# Substitutions in a nanobody directed at a pentapeptide repeat protein

The starting design was a 116-residue nanobody (VHH) modelled against a pentapeptide repeats family protein from Streptomycetaceae. All structures were computed, as was every judgement of whether a change strengthened, weakened or preserved binding; nothing was measured.

Target sequence: MDRQQGHPRRLPRLQADGRHAEDVTLDDVLFENCKLDYSTFTRVRTVGPLIFSQCFLRETTFDAADLSTAAFEGCDLRLAEFGGGTYRHLDLRGNDLSQLRGLASLKQVIIDHGQTPQLAEALAAELDVTYGEDLDDK

Starting nanobody sequence: QVQLVESGGGLVQPGGRLRLSCAASGFTSGIRAMQWYRQSPGTERELVAAIWLIWGDTDYGDSVKGRFTISRDNAKTTVYLEMNSLKPEDTATYYCSALGRFTQYWGRGTQVTVSS

A model of the two together, with the target as the first chain:
């Protein structure tokens, strides 16, 4: 279990290797411009700032995590999933949330008001809703 | 500018109690939480307690759960740390911190020494 001494840690090689983080505590860590697509963060706990800035996180999974001190900004979150953990206070402002998964886990997250339709779209997809227009076969 | 000034530290015997205060000023929008950290010489800083400003919920480090309590005054300009059942291993410099979105602000610290 690693703790960082107040300096952001950059992990630029994660995008190349399909890295998995498991059972670690992150404190004052910055991922900036990282390619983290298809990564897995399992039982990751935050106690200080954890920042994902301009990262590629397509289909990344956060499982059984505590991300209360985390913030995502300008990230590609298409089909990213949050599950099995505590995500209250997670800051998701400045991202497109329309393809986010695991919405049931996102109690008390921080978003901009303008992101509300994006969450609605993500929820509709997660619930496999049928749009009535799709029933109108001529 | 956010400015944080801690007070209330001192020397206390094991089993004793102290109350730390953090006077906060210069807040702008975007502060999510107020926190207490501590650090002993030769060790890394560790989170002691946090209080989240929107919902008022709290978090504690495992070593202080049940003994320490974080709180805010009604004016929400001062954050407190009530420390009960103090142990020699609680000896450290205690820092107030404000957590923004991308920035963490720090006070200068106040010394707590638990010794016979």

Residues are numbered sequentially along each chain, without an antibody numbering scheme. The nanobody lay across loops and short strands of the target. Its CDR1 residue Arg32 hydrogen-bonded to the backbone of target Thr69, Ala70 and His89, and framework Tyr37 to that of target Val47. In CDR2, Trp52 rested against target Ser68 and His89, while Asp57 and Asp59 formed salt bridges with target Arg88. In CDR3, Leu99 and Gln104 met target Pro49, Phe102 covered target Ile51 and Glu73, and Arg101 reached target Asp91 and Arg93.

Each mutant was built on and compared with the reference, the best design up to that point. Substitutions always refer to the nanobody.

## 1. Asp59→Glu/Phe102→Ile

Introduced into the starting design, Asp59→Glu/Phe102→Ile produced a large predicted loss in binding. The mutant could not be placed reliably on the target. Glutamate lengthened the side chain that had paired with target Arg88, and isoleucine removed the ring from target Ile51 and Glu73. Either could have been responsible, and neither was kept.

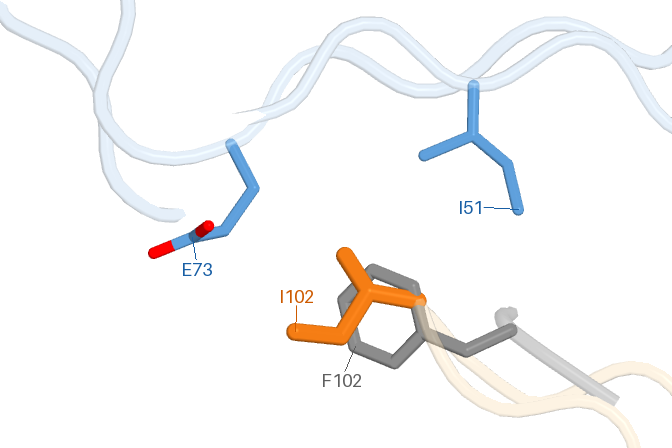
Phe102→Ile, with the old side chain in gray, the new one in orange and target Ile51 and Glu73 in blue. These views use one predicted model apiece and draw its polar contacts as dashes; the text counts only contacts that most of the models share.

## 2. Trp52→Tyr/Asp57→Glu

With Trp52→Tyr/Asp57→Glu, computed binding came out far weaker than for the reference, and no dependable binding mode emerged. Trp52 had lain against target Ser68 and His89, and Asp57 had bonded to target Arg88 and His89. Both CDR2 substitutions preserved chemical class but altered size, and this mutant did not separate their effects.

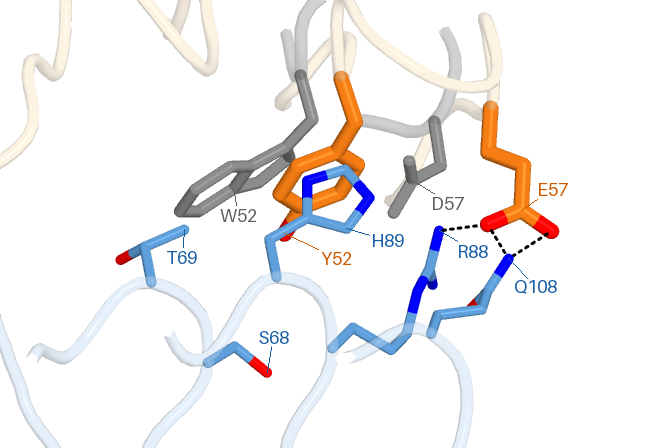
Trp52→Tyr/Asp57→Glu near target Ser68, Thr69, Arg88 and His89.

## 3. Trp52→Val

Carrying Trp52→Val, the nanobody was predicted to be a much weaker binder than the reference. Its position on the target became uncertain. A small, branched valine probably could not replace the broad surface that the indole ring had presented to target Ser68 and His89. Tryptophan was retained.

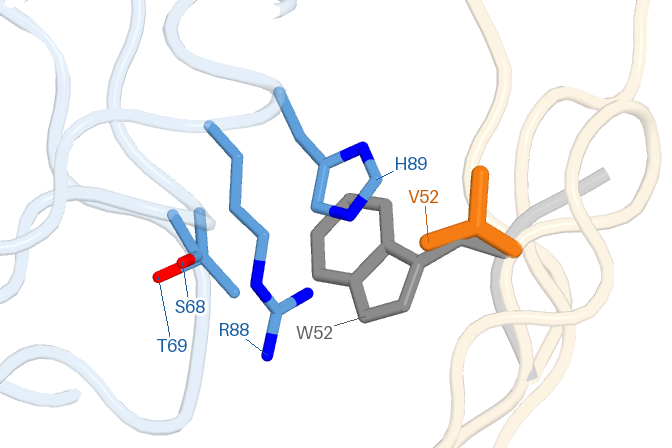
Trp52→Val, laid onto the earlier design's pose, near target Ser68, Thr69, Arg88 and His89.

## 4. Ala33→Arg/Arg101→Gln

With Ala33→Arg/Arg101→Gln, the modelled complex appeared far more stable than the reference. In CDR1, Ala33 had made no consistent contact, whereas Arg33 hydrogen-bonded to the backbone of target Val47. Arg101 had formed a salt bridge with target Asp91 but sat close to the like charge of target Arg93. Neutral Gln101 hydrogen-bonded to Asp91 and the Arg93 backbone, plausibly without that repulsion, although the backbone bond to target Phe72 was lost.

The nanobody also shifted. Its Arg32 gained a salt bridge with target Asp91 and a bond to the target Ser68 backbone, and its Tyr37 switched from target Val47 to Asp27. The gain could not be assigned to one substitution, and the pair was carried forward as the new reference.

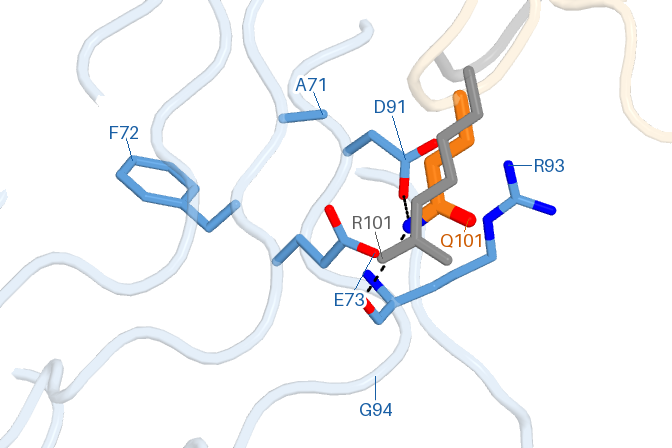
Arg101→Gln near target Phe72, Asp91 and Arg93.

## 5. Asp57→Asn

Asp57→Asn rendered the nanobody much less potent at binding in the prediction, leaving it without a well-defined placement. Aspartate had formed a salt bridge with target Arg88 and a hydrogen bond with target His89. Asparagine has a similar shape but no charge, suggesting that the acid mattered in this particular reference. The substitution was discarded.

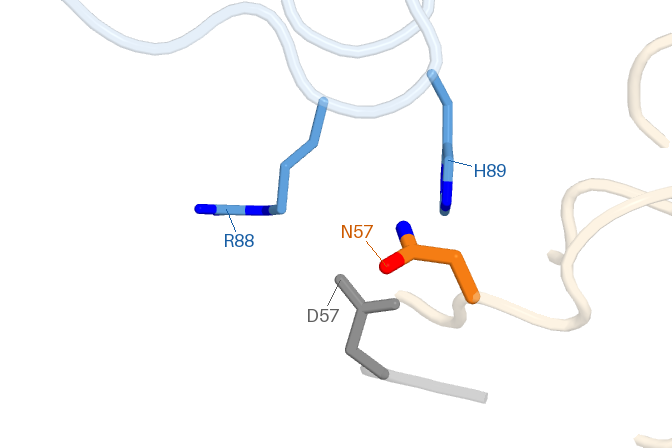
Asp57→Asn beside target Arg88 and His89.

## 6. Trp55→Asp

By the model's reckoning, the Trp55→Asp mutant was a stronger binder than the reference. In CDR2, Trp55 had leaned against target Arg88, His89 and Gln108. Asp55 instead formed a salt bridge with Arg88 and a hydrogen bond with His89, so a short acid apparently suited this basic loop better than aromatic bulk. Framework Arg45 also gained a salt bridge with target Asp28, while Asp57 lost its bond to target His89 and Gln101 its packing against target Arg93. This mutant became the reference.

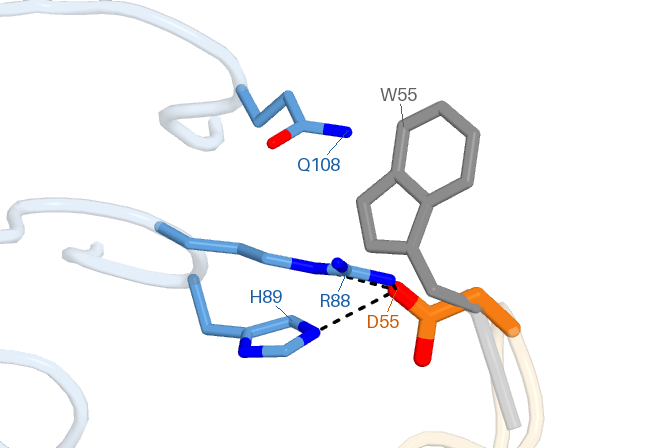
Trp55→Asp near target Arg88, His89 and Gln108.

## 7. Asp55→Glu/Leu99→Asn

Introducing Asp55→Glu/Leu99→Asn produced a large loss in predicted binding, and no trustworthy complex was obtained. Glutamate extended the acid facing target Arg88 and His89, while asparagine put a polar amide where leucine had covered target Pro49 and Thr69. Loss of that nonpolar contact may have contributed, but it was not tested alone. Neither substitution was kept.

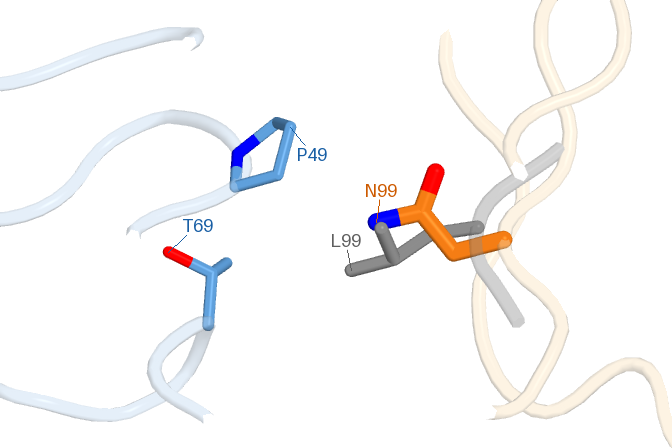
Leu99→Asn, laid onto the earlier design's pose, beside target Pro49 and Thr69.

## 8. Gln104→Asn

With Gln104→Asn, binding was predicted to be weaker than for the reference. The shorter amide still touched target Pro49, and nanobody Arg32 even gained a bond to the target Ala70 backbone. The contacts therefore did not explain the decline. Glutamine was retained.

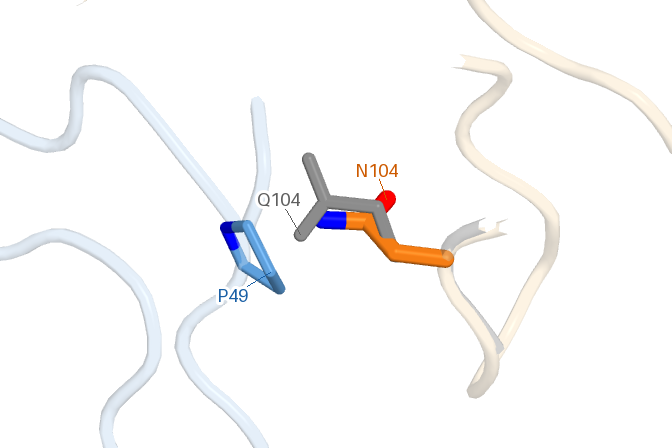
Gln104→Asn beside target Pro49.

## 9. Arg33→His/Phe102→Leu

Carrying Arg33→His/Phe102→Leu, the nanobody was expected to bind far more weakly than the reference. It could not be positioned with confidence. Histidine may have been too short to reach the target Val47 backbone as arginine had, and leucine may have covered less of target Ile51, Ala71, Phe72 and Glu73 than the phenyl ring. The two effects were inseparable, and the pair was dropped.

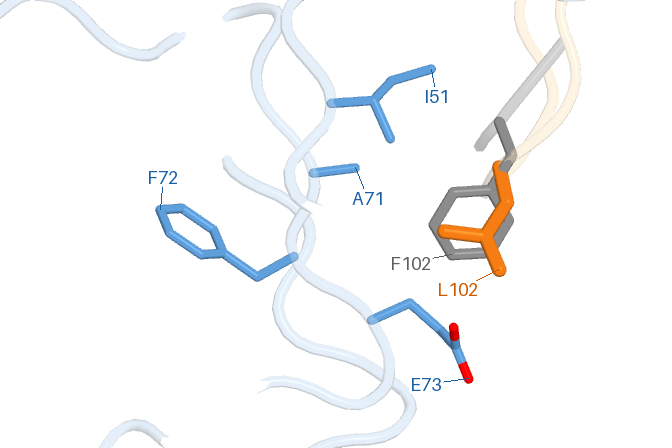
Phe102→Leu near target Ile51, Ala71, Phe72 and Glu73.

## 10. Asp57→Ser

With Asp57→Ser, the computed complex appeared about as stable as the reference. Serine only grazed target Arg88 and His89, giving up the salt bridge with Arg88. This contrasted with mutant 5, possibly because nanobody Asp55 now supplied a charge partner for that arginine, although serine and asparagine might also be tolerated differently. The reference kept Asp57.

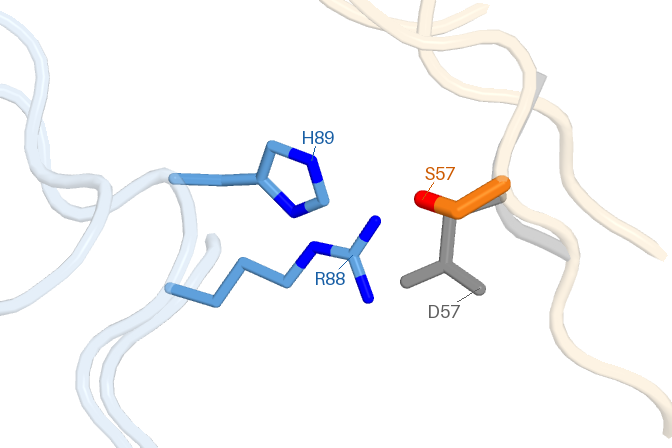
Asp57→Ser beside target Arg88 and His89.

## 11. Asp55→Glu

Asp55→Glu rendered the nanobody less potent at binding in the model. Glutamate kept the hydrogen bond to target His89 but lost the salt bridge with target Arg88. Nanobody Asp57 and Tyr37 also lost packing against target Arg88 and Asp27, respectively, although Gln101 regained it against target Arg93. The extra methylene probably misplaced the carboxylate, and aspartate stayed. The decline was smaller than in mutant 7, suggesting that Leu99→Asn had added to that loss.

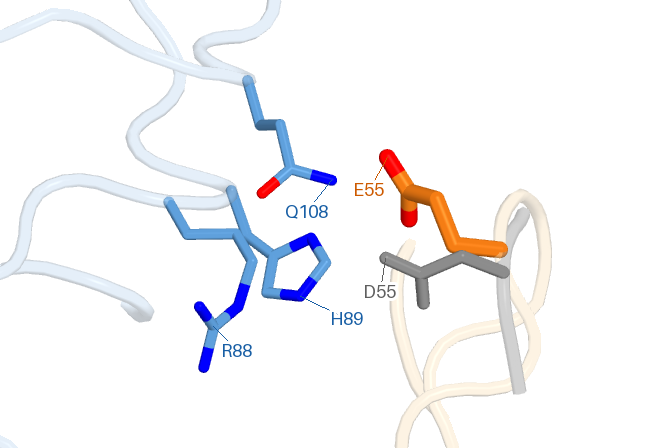
Asp55→Glu near target Arg88, His89 and Gln108.

## 12. Gln104→Phe

By the model's reckoning, the Gln104→Phe mutant bound more weakly than the reference and was set aside. The ring met target Pro49, as glutamine had. Nanobody Gln101 gained packing against target Arg93, while Tyr37 lost it against target Asp27. Both a shorter and a bulkier residue had now fared worse than glutamine, for reasons the contacts left unclear.

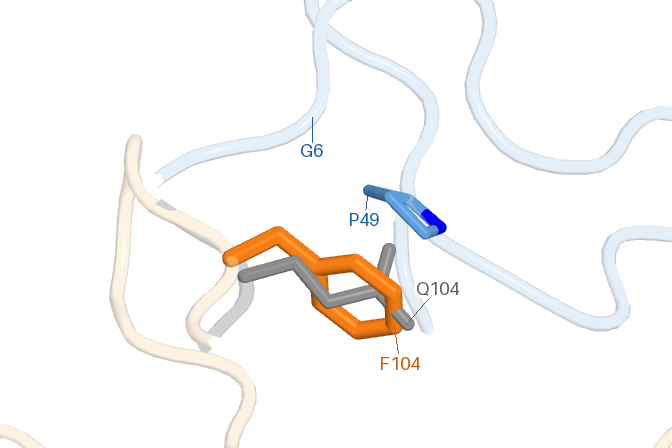
Gln104→Phe near target Gly6 and Pro49.

## 13. Ile31→Leu/Leu99→Phe

Introduced into the reference, Ile31→Leu/Leu99→Phe produced a predicted gain in binding. Neither residue at CDR1 position 31 touched the target consistently. Phe99 contacted target Pro49 and Thr69, as leucine had, and aromatic rings often stack favorably against proline. Nanobody Arg32 gained a bond to the target Ala70 backbone, and Gln101 gained packing against target Arg93. Closer coverage of the proline was a plausible cause, but an indirect contribution from Leu31 could not be excluded. Both substitutions entered the reference.

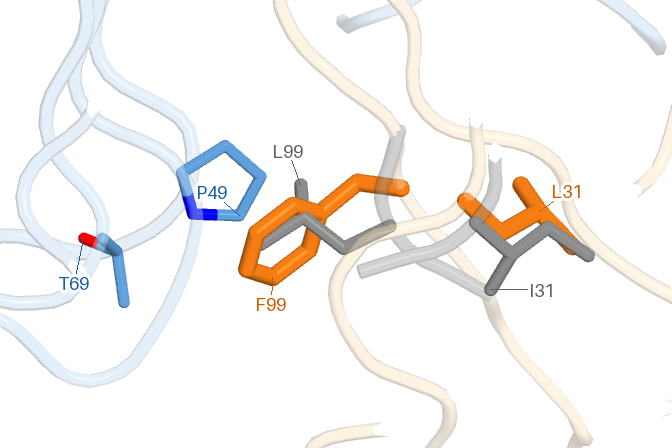
Ile31→Leu/Leu99→Phe, shown with target Pro49 and Thr69.

## 14. Tyr105→Ala

With Tyr105→Ala, modelled binding came out far weaker than for the reference. Neither side chain made lasting contact with the target, yet nanobody Gln101 lost its hydrogen bond to target Asp91, and Phe102 lost contact with target Ile51 and Ala71. Tyr105 may thus have held CDR3 in shape, and it was retained.

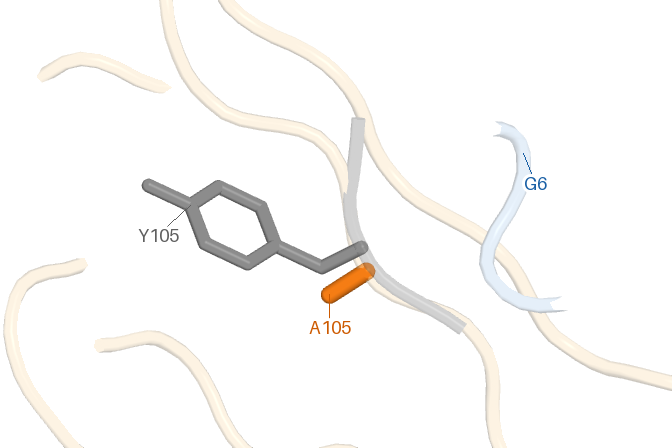
Tyr105→Ala, shown with target Gly6.

## 15. Phe102→Gly/Tyr105→Ser

Carrying Phe102→Gly/Tyr105→Ser, the nanobody was predicted to be a far weaker binder than the reference, with no settled orientation. Glycine removed the side chain that had covered target Ile51, Ala71, Phe72 and Glu73, and serine removed the ring suspected of supporting CDR3. Since alanine at position 105 had been costly by itself, the loss could not be attributed to Gly102 alone. The reference was unchanged.

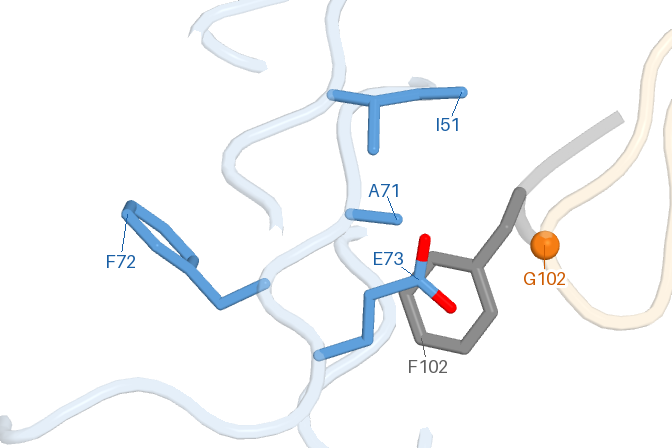
Phe102→Gly near target Ile51, Ala71, Phe72 and Glu73.

## 16. Arg33→Ile/Ile54→Asn

With Arg33→Ile/Ile54→Asn, the predicted complex appeared much less stable than the reference. Ile33 could not reproduce the hydrogen bond to the target Val47 backbone and only brushed target Thr69. At CDR2 position 54, both residues made marginal contact with target His89. The nanobody shifted: its Arg32 met target Ile110, but its Tyr37 lost packing against target Asp27 and its Gln101 the bond to target Asp91. Losing the arginine anchor was a plausible but unisolated cause, and the pair was rejected.

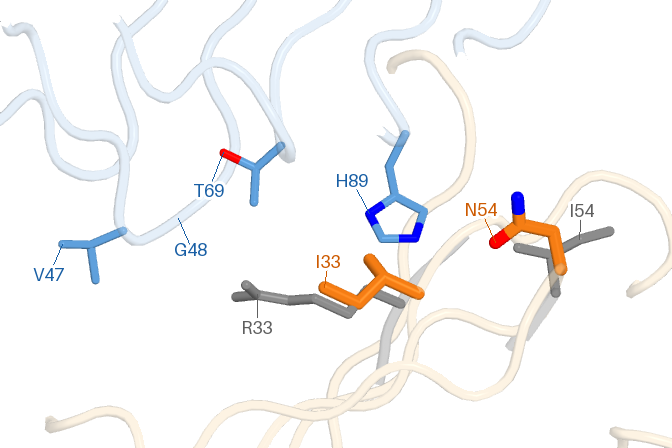
Arg33→Ile/Ile54→Asn near target Val47, Gly48, Thr69 and His89.

## 17. Trp52→Tyr

Trp52→Tyr rendered the nanobody far less potent at binding in the calculation, and no reliable arrangement was found. Tryptophan, which was retained, had spanned target Ser68, Thr69 and His89. Together with the valine result, this suggested a need for the large indole surface that even another aromatic could not meet. The same substitution might have been enough to account for mutant 2.

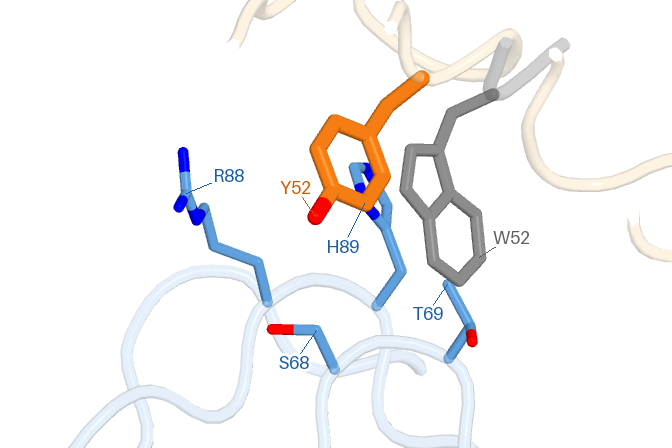
Trp52→Tyr near target Ser68, Thr69, Arg88 and His89.

## The final design and what the target favors

The best design was mutant 13, which carried Ile31→Leu/Ala33→Arg/Trp55→Asp/Leu99→Phe/Arg101→Gln relative to the start. It was predicted to bind far better than the starting design, and its interface was modelled with confidence.

Final nanobody sequence: QVQLVESGGGLVQPGGRLRLSCAASGFTSGLRRMQWYRQSPGTERELVAAIWLIDGDTDYGDSVKGRFTISRDNAKTTVYLEMNSLKPEDTATYYCSAFGQFTQYWGRGTQVTVSS

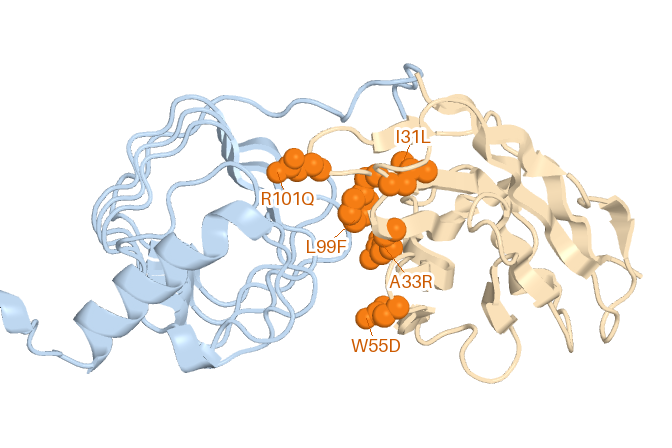
The whole final complex, with the target in pale blue, the nanobody in pale orange and the side chains that differ from the start as orange spheres.

The predictions favored a short acid at nanobody position 55, facing target Arg88 and His89, beside which the charge of Asp57 appeared dispensable. They favored broad rings on the neighboring surfaces: Trp52 against target Ser68, Thr69 and His89, Phe99 against target Pro49 and Thr69, and Phe102 against the strands bearing target Ile51 and Ala71 to Glu73. Long polar side chains completed the interface, with Arg32 reaching target Asp91 and nearby backbone, Arg33 reaching the target Val47 backbone, and neutral Gln101 lying between target Asp91 and Arg93. Positions 33, 99, 101 and 102 were varied only in pairs, so their preferences remained inferences, and Arg32 was never varied.

The predictions argued against shrinking Trp52, lengthening Asp55, replacing Gln104 with asparagine or phenylalanine, and removing Asp57 before another acid faced target Arg88. They also favored keeping Tyr105, which seemed to support the binding loop without itself holding the target.